Client: What are we starting from, and how does it sit?

The target is ribosome maturation factor RimM from Tissierellia bacterium: MIAIGKLVKAVGLKGEIKLYPYSPEPSCYEGCQVFIDGAGYTLDQFRQHKGMGFMKLAGYETIEDIEHLIDQEVFMQRDDITLEEDEYLITELIGTSVVTEDGEKLGLIQDVLSHGGNDILVVQGQEEILIPMVAEFVTDIDLTTGIIVVRLIEGLR

The starting design is a 64-residue minibinder: SNNSPIARPGKSLEELMGFPTEVYRERYRSGRMPPAMRAQALAILKAYKDRNPQAAALYRELTQ

This is the structural model for those sequences.
């Protein structure tokens, strides 16, 4: 289950709900299954405007129908999430092994720090190191083997 | 704050230096910069200090 955003308020009188999306291009589409507080819902309509999402849930037609959903996170099954070739789920990066191009093990990814589309890998080995997630440093990501290959600048240890 | 479940590699460190520099500064000032992380930060910042004012500023802070 992957969190895709948070429901922030009712919109209008017919059960539409404003979503704060966790990514600029959520995988929502008409007919997809979403999960809120452990319960499944069918998405009837989804639209975006000014960086916000707007959802209609099948069979939920009034403010009273959806009031209990406000402030809840919306989840989708991993298999329903569409990723581009250069996109990775942060939950799938956690615990992967980080090695240098020479095969030196640096440690495991413990966390990913994110701000404004910028990501930094927190790698825990004997000591903690930070690796900016950029092509200059991260040369390969293979989640099938659970290995990330990095190129170190002189003195990076 | 941003809770995006998706990460993607950036194109280059130079385009992103503001955020990595901020994180290194926070780690230094909070006493959470082990020797390996400090060596890494210095190596990166030294490579970019002549082209990036934020990198130059932090490089000076770390070497004083």
């Amino acid at each position: 289950m992957i969190a895709i955003g948070k429901l922030v308020k009712a919109v209008g009188l017919k059960g539409e709900i404003k979503l704060y999306p966790y990514s600029p291009e959520p995988s929502c589409y008409e007919g997809c299954q979403v999960f809120i507080d452990g319960a499944g819902y069918t998405l009837d309509q989804f639209r975006q405007h000014k960086g916000m999402g707007f959802m209609k849930l099948a069979g939920y037609e009034t403010i009273e129908d959806i009031e209990h959903l406000i402030d809840q996170e919306v989840f989708m099954q991993r298999d329903d999430i569409t990723l581009e070739e250069d996109e990775y789920l942060i939950t799938e990066l956690i615990g992967t092994s980080v090695v240098t191009e020479d095969g030196e093990k640096l440690g495991l990814i413990q966390d990913v720090l994110s701000h404004g589309g910028n990501d930094i890998l927190v790698v825990q080995g004997q000591e903690e190191i930070l690796i900016p997630m950029v092509a200059e440093f991260v040369t390969d990501i293979d989640l099938t083997t659970g290995i990330i290959v990095v190129r170190l600048i002189e003195g990076l240890r | 704050s941003n809770n995006s479940p998706i990460a993607r590699p950036g194109k280059s460190l130079e385009e992103l230096m503001g955020f990595p520099t901020e994180v290194y500064r926070e780690r230094y000032r909070s006493g959470r910069m082990p020797p390996a992380m400090r060596a890494q930060a210095l190596a990166i910042l030294k490579a970019y200090k002549d082209r990036n004012p934020q990198a130059a500023a932090l490089y000076r802070e770390l070497t004083q």

Consultant: The binder's short strand pairs with target Y88, its first helix lies across target I120 and L130, and its second reaches target E127 and I153. Every structure and binding effect here comes from computation, not experiment.

Client: The first trial changes F to N at position 19 and Y to T at position 48. What happens?

Consultant: The modelled interaction gets weaker. In the first helix, F19 covers target L113, S114, H115, N118 and I120; in the second, Y48 hydrogen-bonds to target E136. Neither smaller replacement holds a steady contact.

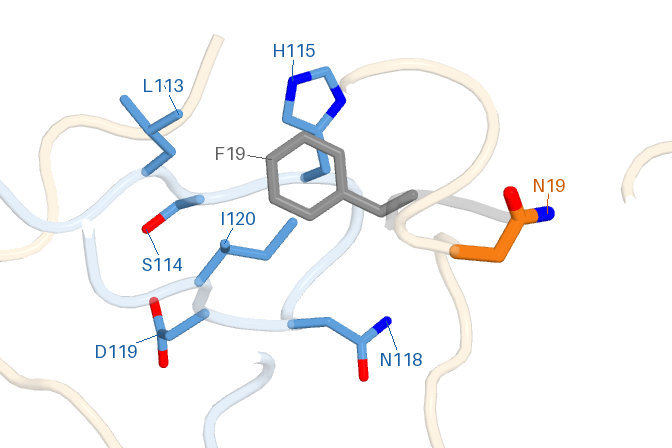
F to N at position 19 near target L113, H115 and I120, with the old side chain gray, the new orange and target residues blue. In every panel, a dashed line is a polar contact in that particular model; only those that persist from model to model count as bonds in the text.

Client: What about A to E at position 7, K to L at 11, Y to V at 24 and A to W at 36?

Consultant: It gets much weaker in the model, with no reliable placement. The binder's A7 sits against target I90, D119 and M133, where glutamate might meet crowding and repulsion, but four mutations share the blame.

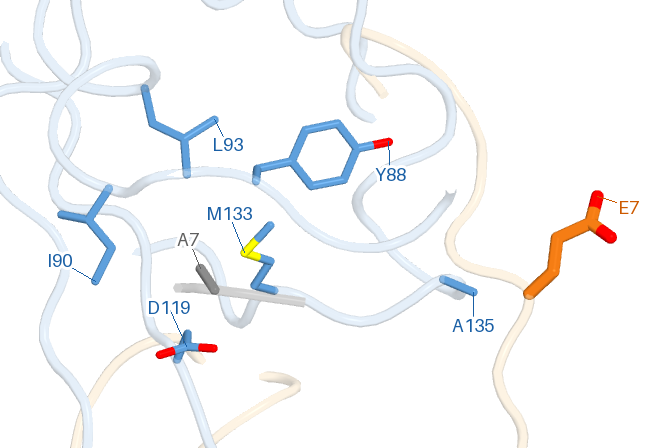
A to E at position 7, overlaid on the earlier pose, near target I90, D119 and M133.

Client: R to M at position 27, with M to K at 37?

Consultant: The modelled interaction weakens, and the pose is uncertain. Methionine cannot keep binder R27's salt bridge to target E128, and lysine may suit target L130 less than the greasy M37 does.

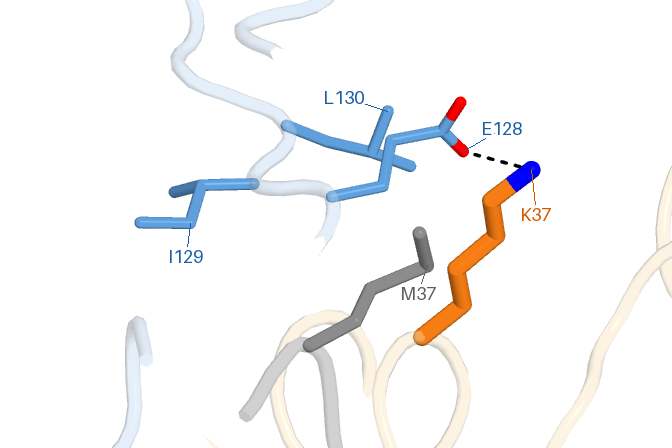
M to K at position 37, near target E128 and L130.

Client: R to N at position 8, G to Y at 10, Y to S at 24 and Q to L at 40?

Consultant: A far weaker modelled interaction results, without a dependable pose. The mutations remove side chains that pair with target E87 (binder R8) and hydrogen-bond to target L130's backbone (binder Y24 and Q40), which may contribute.

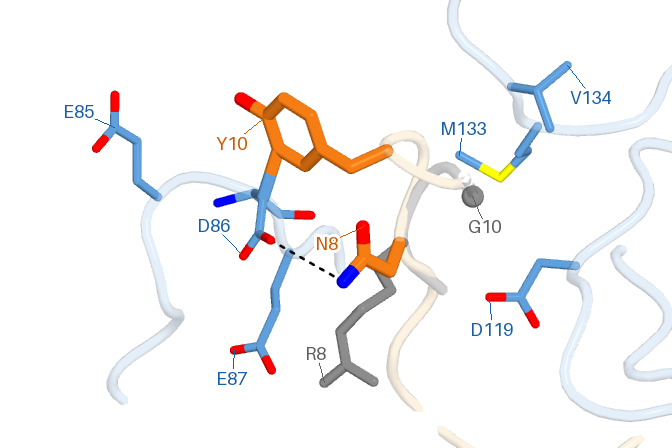
R to N at position 8 and G to Y at 10, near target E87, D119 and M133.

Client: N to F at position 3 and S to E at 12?

Consultant: The modelled interaction is essentially unchanged. Both loop positions look peripheral: F3 rests on target Y22 as asparagine does, and E12 only grazes target V134.

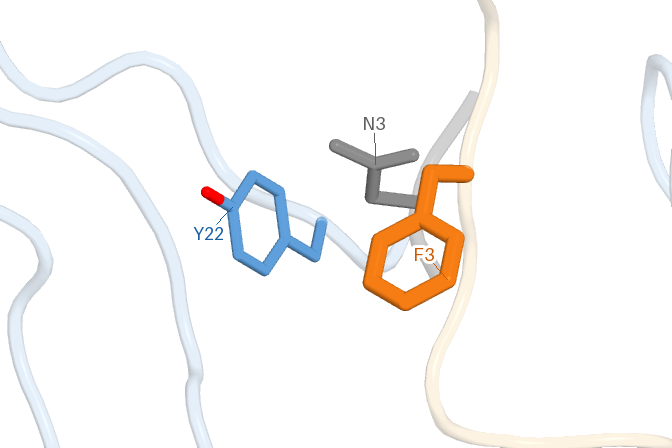
N to F at position 3, beside target Y22.

Client: F to I at position 19 and R to Q at 27?

Consultant: The modelled interaction becomes much weaker, and no pose is trustworthy. Losing both the broad ring against target I120 and the charge facing target E128 is a plausible cause.

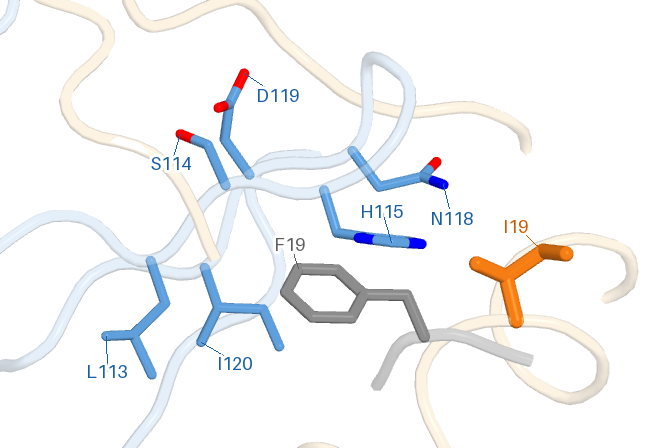
F to I at position 19, overlaid on the earlier pose, near target H115 and I120.

Client: I to L at position 6, L to R at 16, R to D at 27 and A to V at 39?

Consultant: Again the modelled interaction is far weaker, with placement unresolved. Binder D27 could repel target E128, and R16 puts charge where leucine meets target V134, though neither is tested alone.

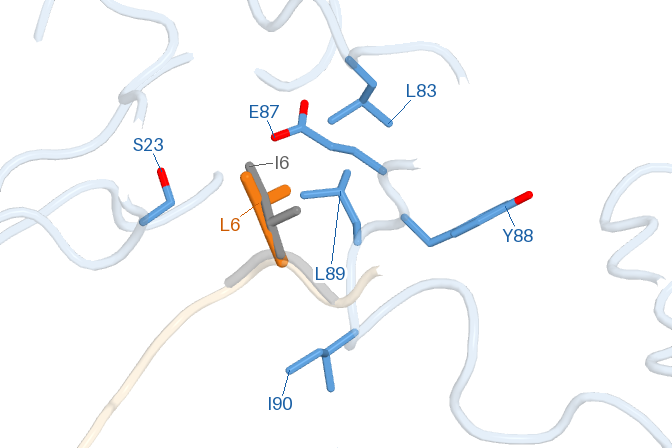
I to L at position 6, near target L83 and E87.

Client: N to D at position 3 and P to G at 34?

Consultant: The modelled interaction gets stronger, so this becomes the baseline. The contacts don't explain it: in the binder's loops, D3 loosens its hold on target Y22, and G34 gives up proline's contact with target E127.

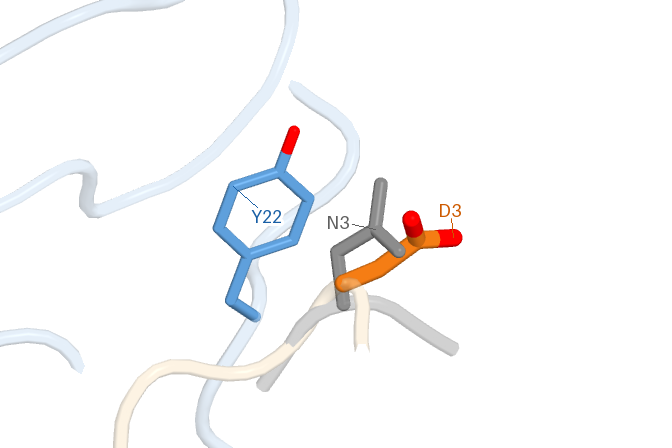
N to D at position 3, beside target Y22.

Client: K to L at position 11 and A to S at 36?

Consultant: Little changes in the modelled interaction, so the baseline stays. In the second helix, S36 adds a hydrogen bond to target E127, perhaps worth little against competing water. Binder position 11 hardly engages the target either way.

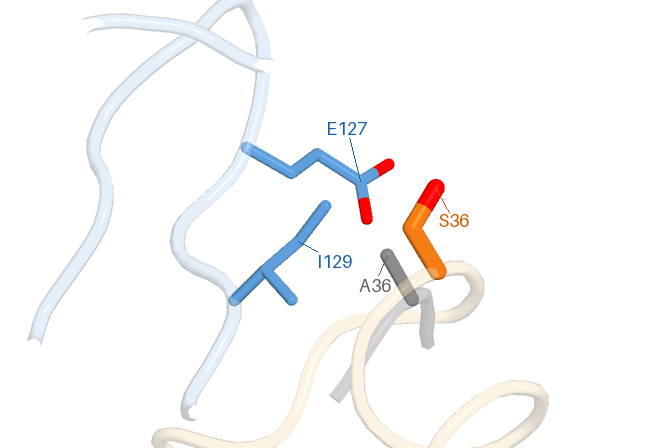
A to S at position 36, near target E127 and I129.

Client: L to Y at position 13 and F to T at 19?

Consultant: This weakens the modelled interaction. In the first helix, Y13 keeps target P132 but loses F137. Binder T19 hydrogen-bonds to target N118 but leaves L113 and I120, probably a poor trade for nonpolar packing.

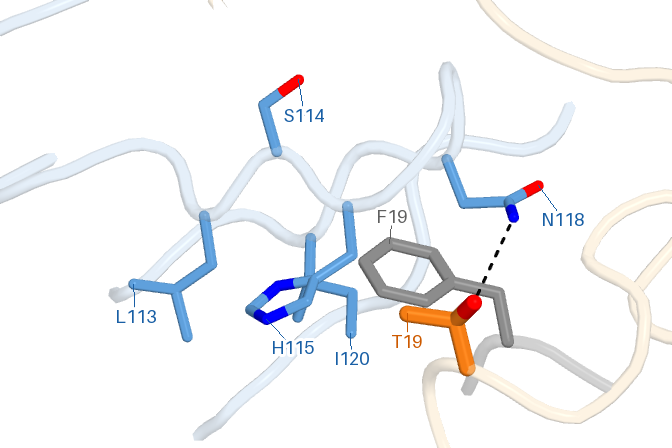
F to T at position 19, near target H115, N118 and I120.

Client: S to T at position 4 and P to N at 5?

Consultant: The modelled interaction holds level. Ahead of the binder's strand, T4 preserves the hydrogen bond to target Y22. N5 gains bonds to target A3 and Y22 but stops packing on I2, changes that may cancel.

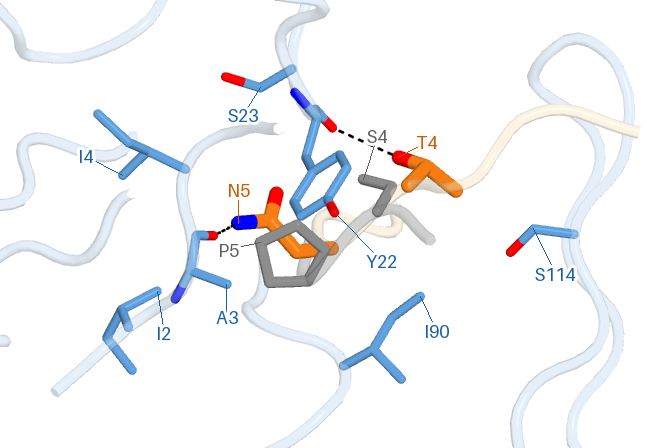
P to N at position 5 and S to T at 4, near target I2, A3 and Y22.

Client: R to E at position 8, P to T at 20, A to G at 36 and Q to F at 40?

Consultant: The modelled interaction weakens sharply, leaving the pose in doubt. Binder E8 turns a salt bridge with target E87 into possible repulsion, and glycine can destabilize a helix, but the causes can't be separated.

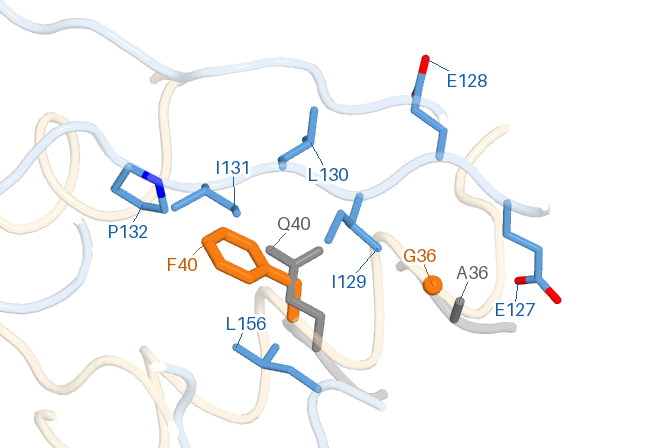
Q to F at position 40 and A to G at 36, overlaid on the earlier pose, near target E127 and L130.

Client: I to Y at position 6 and L to Q at 16?

Consultant: The modelled interaction strengthens, and both mutations join the baseline. On the strand, Y6 keeps target L83 and E87 while its larger ring reaches Y22, S23 and L89. In the first helix, Q16 adds a hydrogen bond to target N118. Either could be responsible.

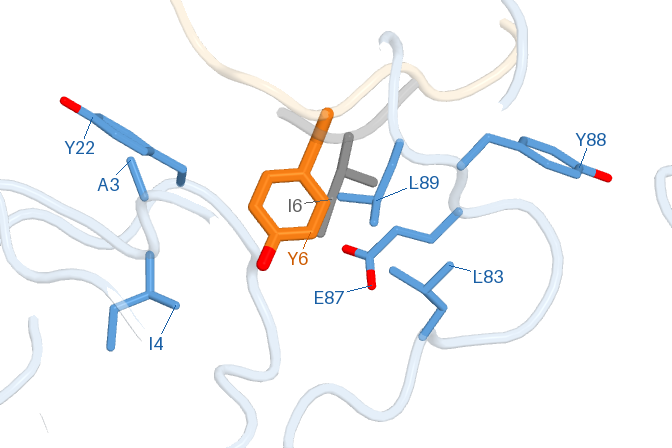
I to Y at position 6, near target Y22, L83 and L89.

Client: G to W at position 10, L to F at 13, A to L at 36 and Q to Y at 40?

Consultant: The modelled interaction comes out weaker. Binder L36 and Y40 gain packing around target I129, but F13 loses target F137, and the unchanged F19 leaves target L113, S114 and H115. The added bulk may displace the first helix.

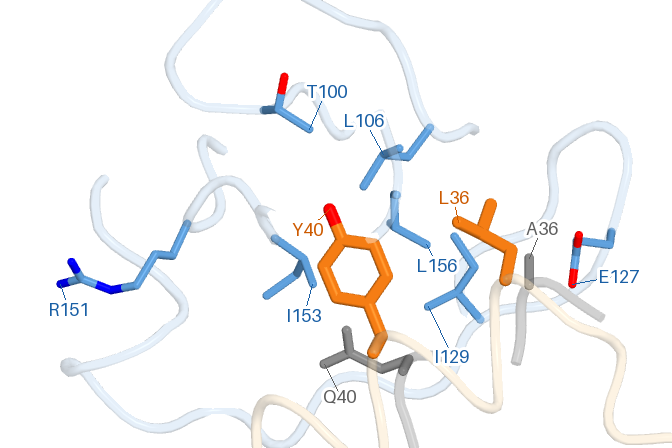
Q to Y at position 40 and A to L at 36, near target I129, I153 and L156.

Client: S to I at position 12 and A to Y at 39?

Consultant: The modelled interaction gets much weaker. From the second helix, Y39 now leans on target G155 and L156, while I12 stays marginal. Binder Q16 loses target N118 and F19 loses target L113, which only partly explains so large a drop.

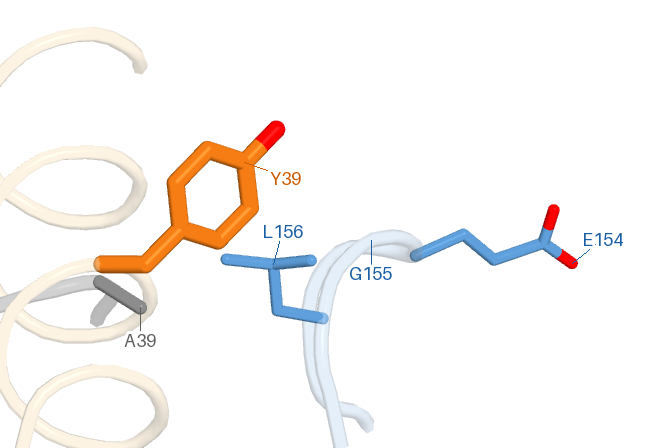
A to Y at position 39, near target G155 and L156.

Client: D to S at position 3, P to L at 5, P to M at 9 and F to V at 19?

Consultant: The modelled interaction stays about the same, as does the baseline. Binder V19 barely reaches phenylalanine's patch, but L5 picks up target I4 and L89, and M9 reaches target V134, V138 and I141, possibly compensating.

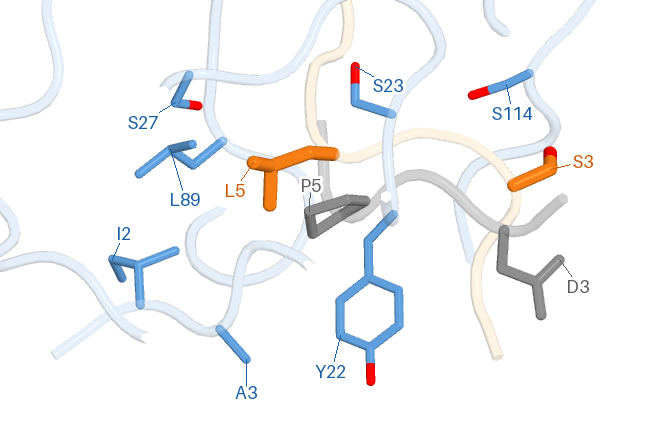
P to L at position 5 and D to S at 3, near target Y22 and L89.

Client: P to I at position 9, P to L at 20, R to K at 27 and A to Q at 39?

Consultant: A stronger modelled interaction makes this the baseline. Just past the strand, I9 packs against target M133, V134, A135 and V138 and bonds to D86's backbone, plausibly through the amide hydrogen that proline lacks. Binder Q39 hydrogen-bonds to target E154, while L20 and K27 preserve their predecessors' contacts. The credit belongs to the set.

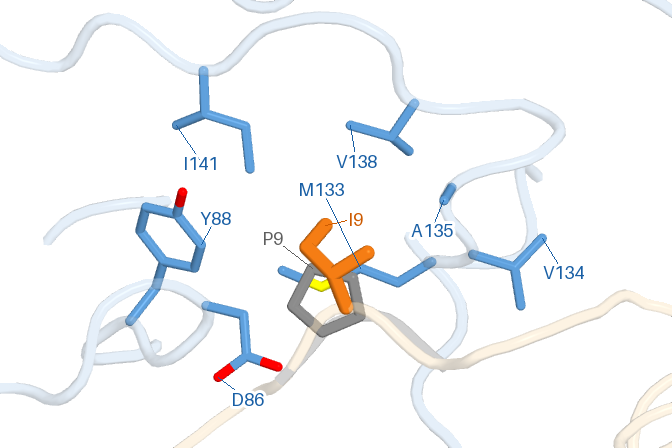
P to I at position 9, near target D86, M133 and V138.

Client: R to F at position 8, A to E at 36, Q to K at 39 and I to A at 44?

Consultant: There is no appreciable change in the modelled interaction, so the baseline stands. Binder F8 trades the salt bridge with target E87 for packing on target P24. K39 pairs with target E154, but E36 brings like charge nearby, and A44 loses target F137. These effects may balance.

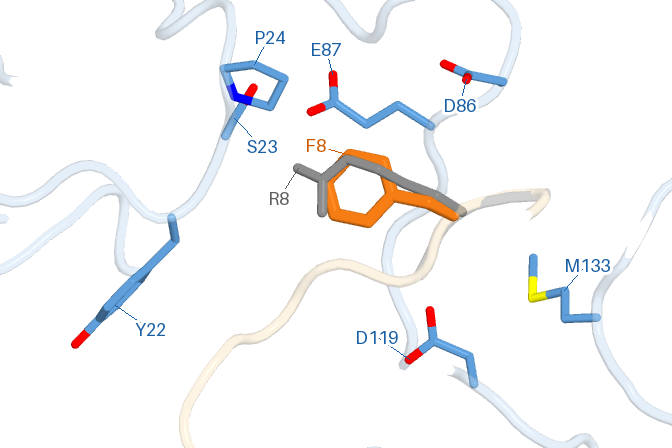
R to F at position 8, near target P24, E87 and D119.

Client: Which design is best overall?

Consultant: It carries D3, Y6, I9, Q16, L20, K27, G34 and Q39, and its modelled interaction is far stronger than the start's, with a confidently predicted interface.

Its sequence is: SNDSPYARIGKSLEEQMGFLTEVYREKYRSGRMGPAMRQQALAILKAYKDRNPQAAALYRELTQ

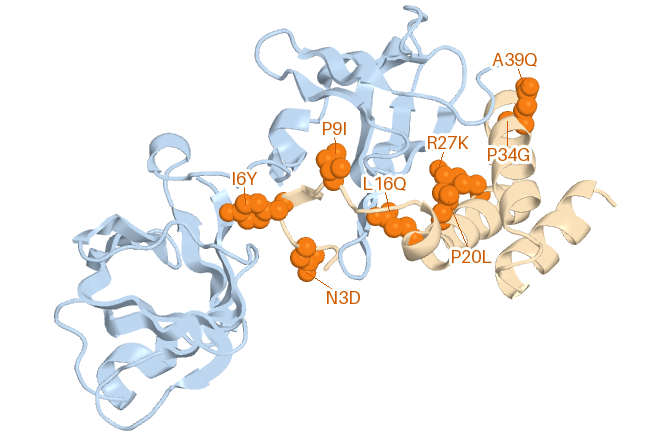
The final complex, with the target pale blue, the binder pale orange and side chains differing from the start as orange spheres.

Client: What does this target want from a binder?

Consultant: The predictions favor backbone pairing from binder positions 5, 7, 9 and 10, with an aromatic at 6 near target L89 and a nonpolar residue at 9 against target M133 and V138. Along the first helix, they favor L13 on target F137, Q16 by target N118, F19 and L20 over target I120, Y24 on target L130, and a positive charge at 27 facing target E128. In the second, M37 covers target L130 and polar Q39 suits target E154.

They argue against shrinking binder position 19 without gains elsewhere, placing acids at 7, 8 or 27 near the target's acids, and putting large rings at 10, 13 or 40. These preferences come from combined mutations, so each remains an inference.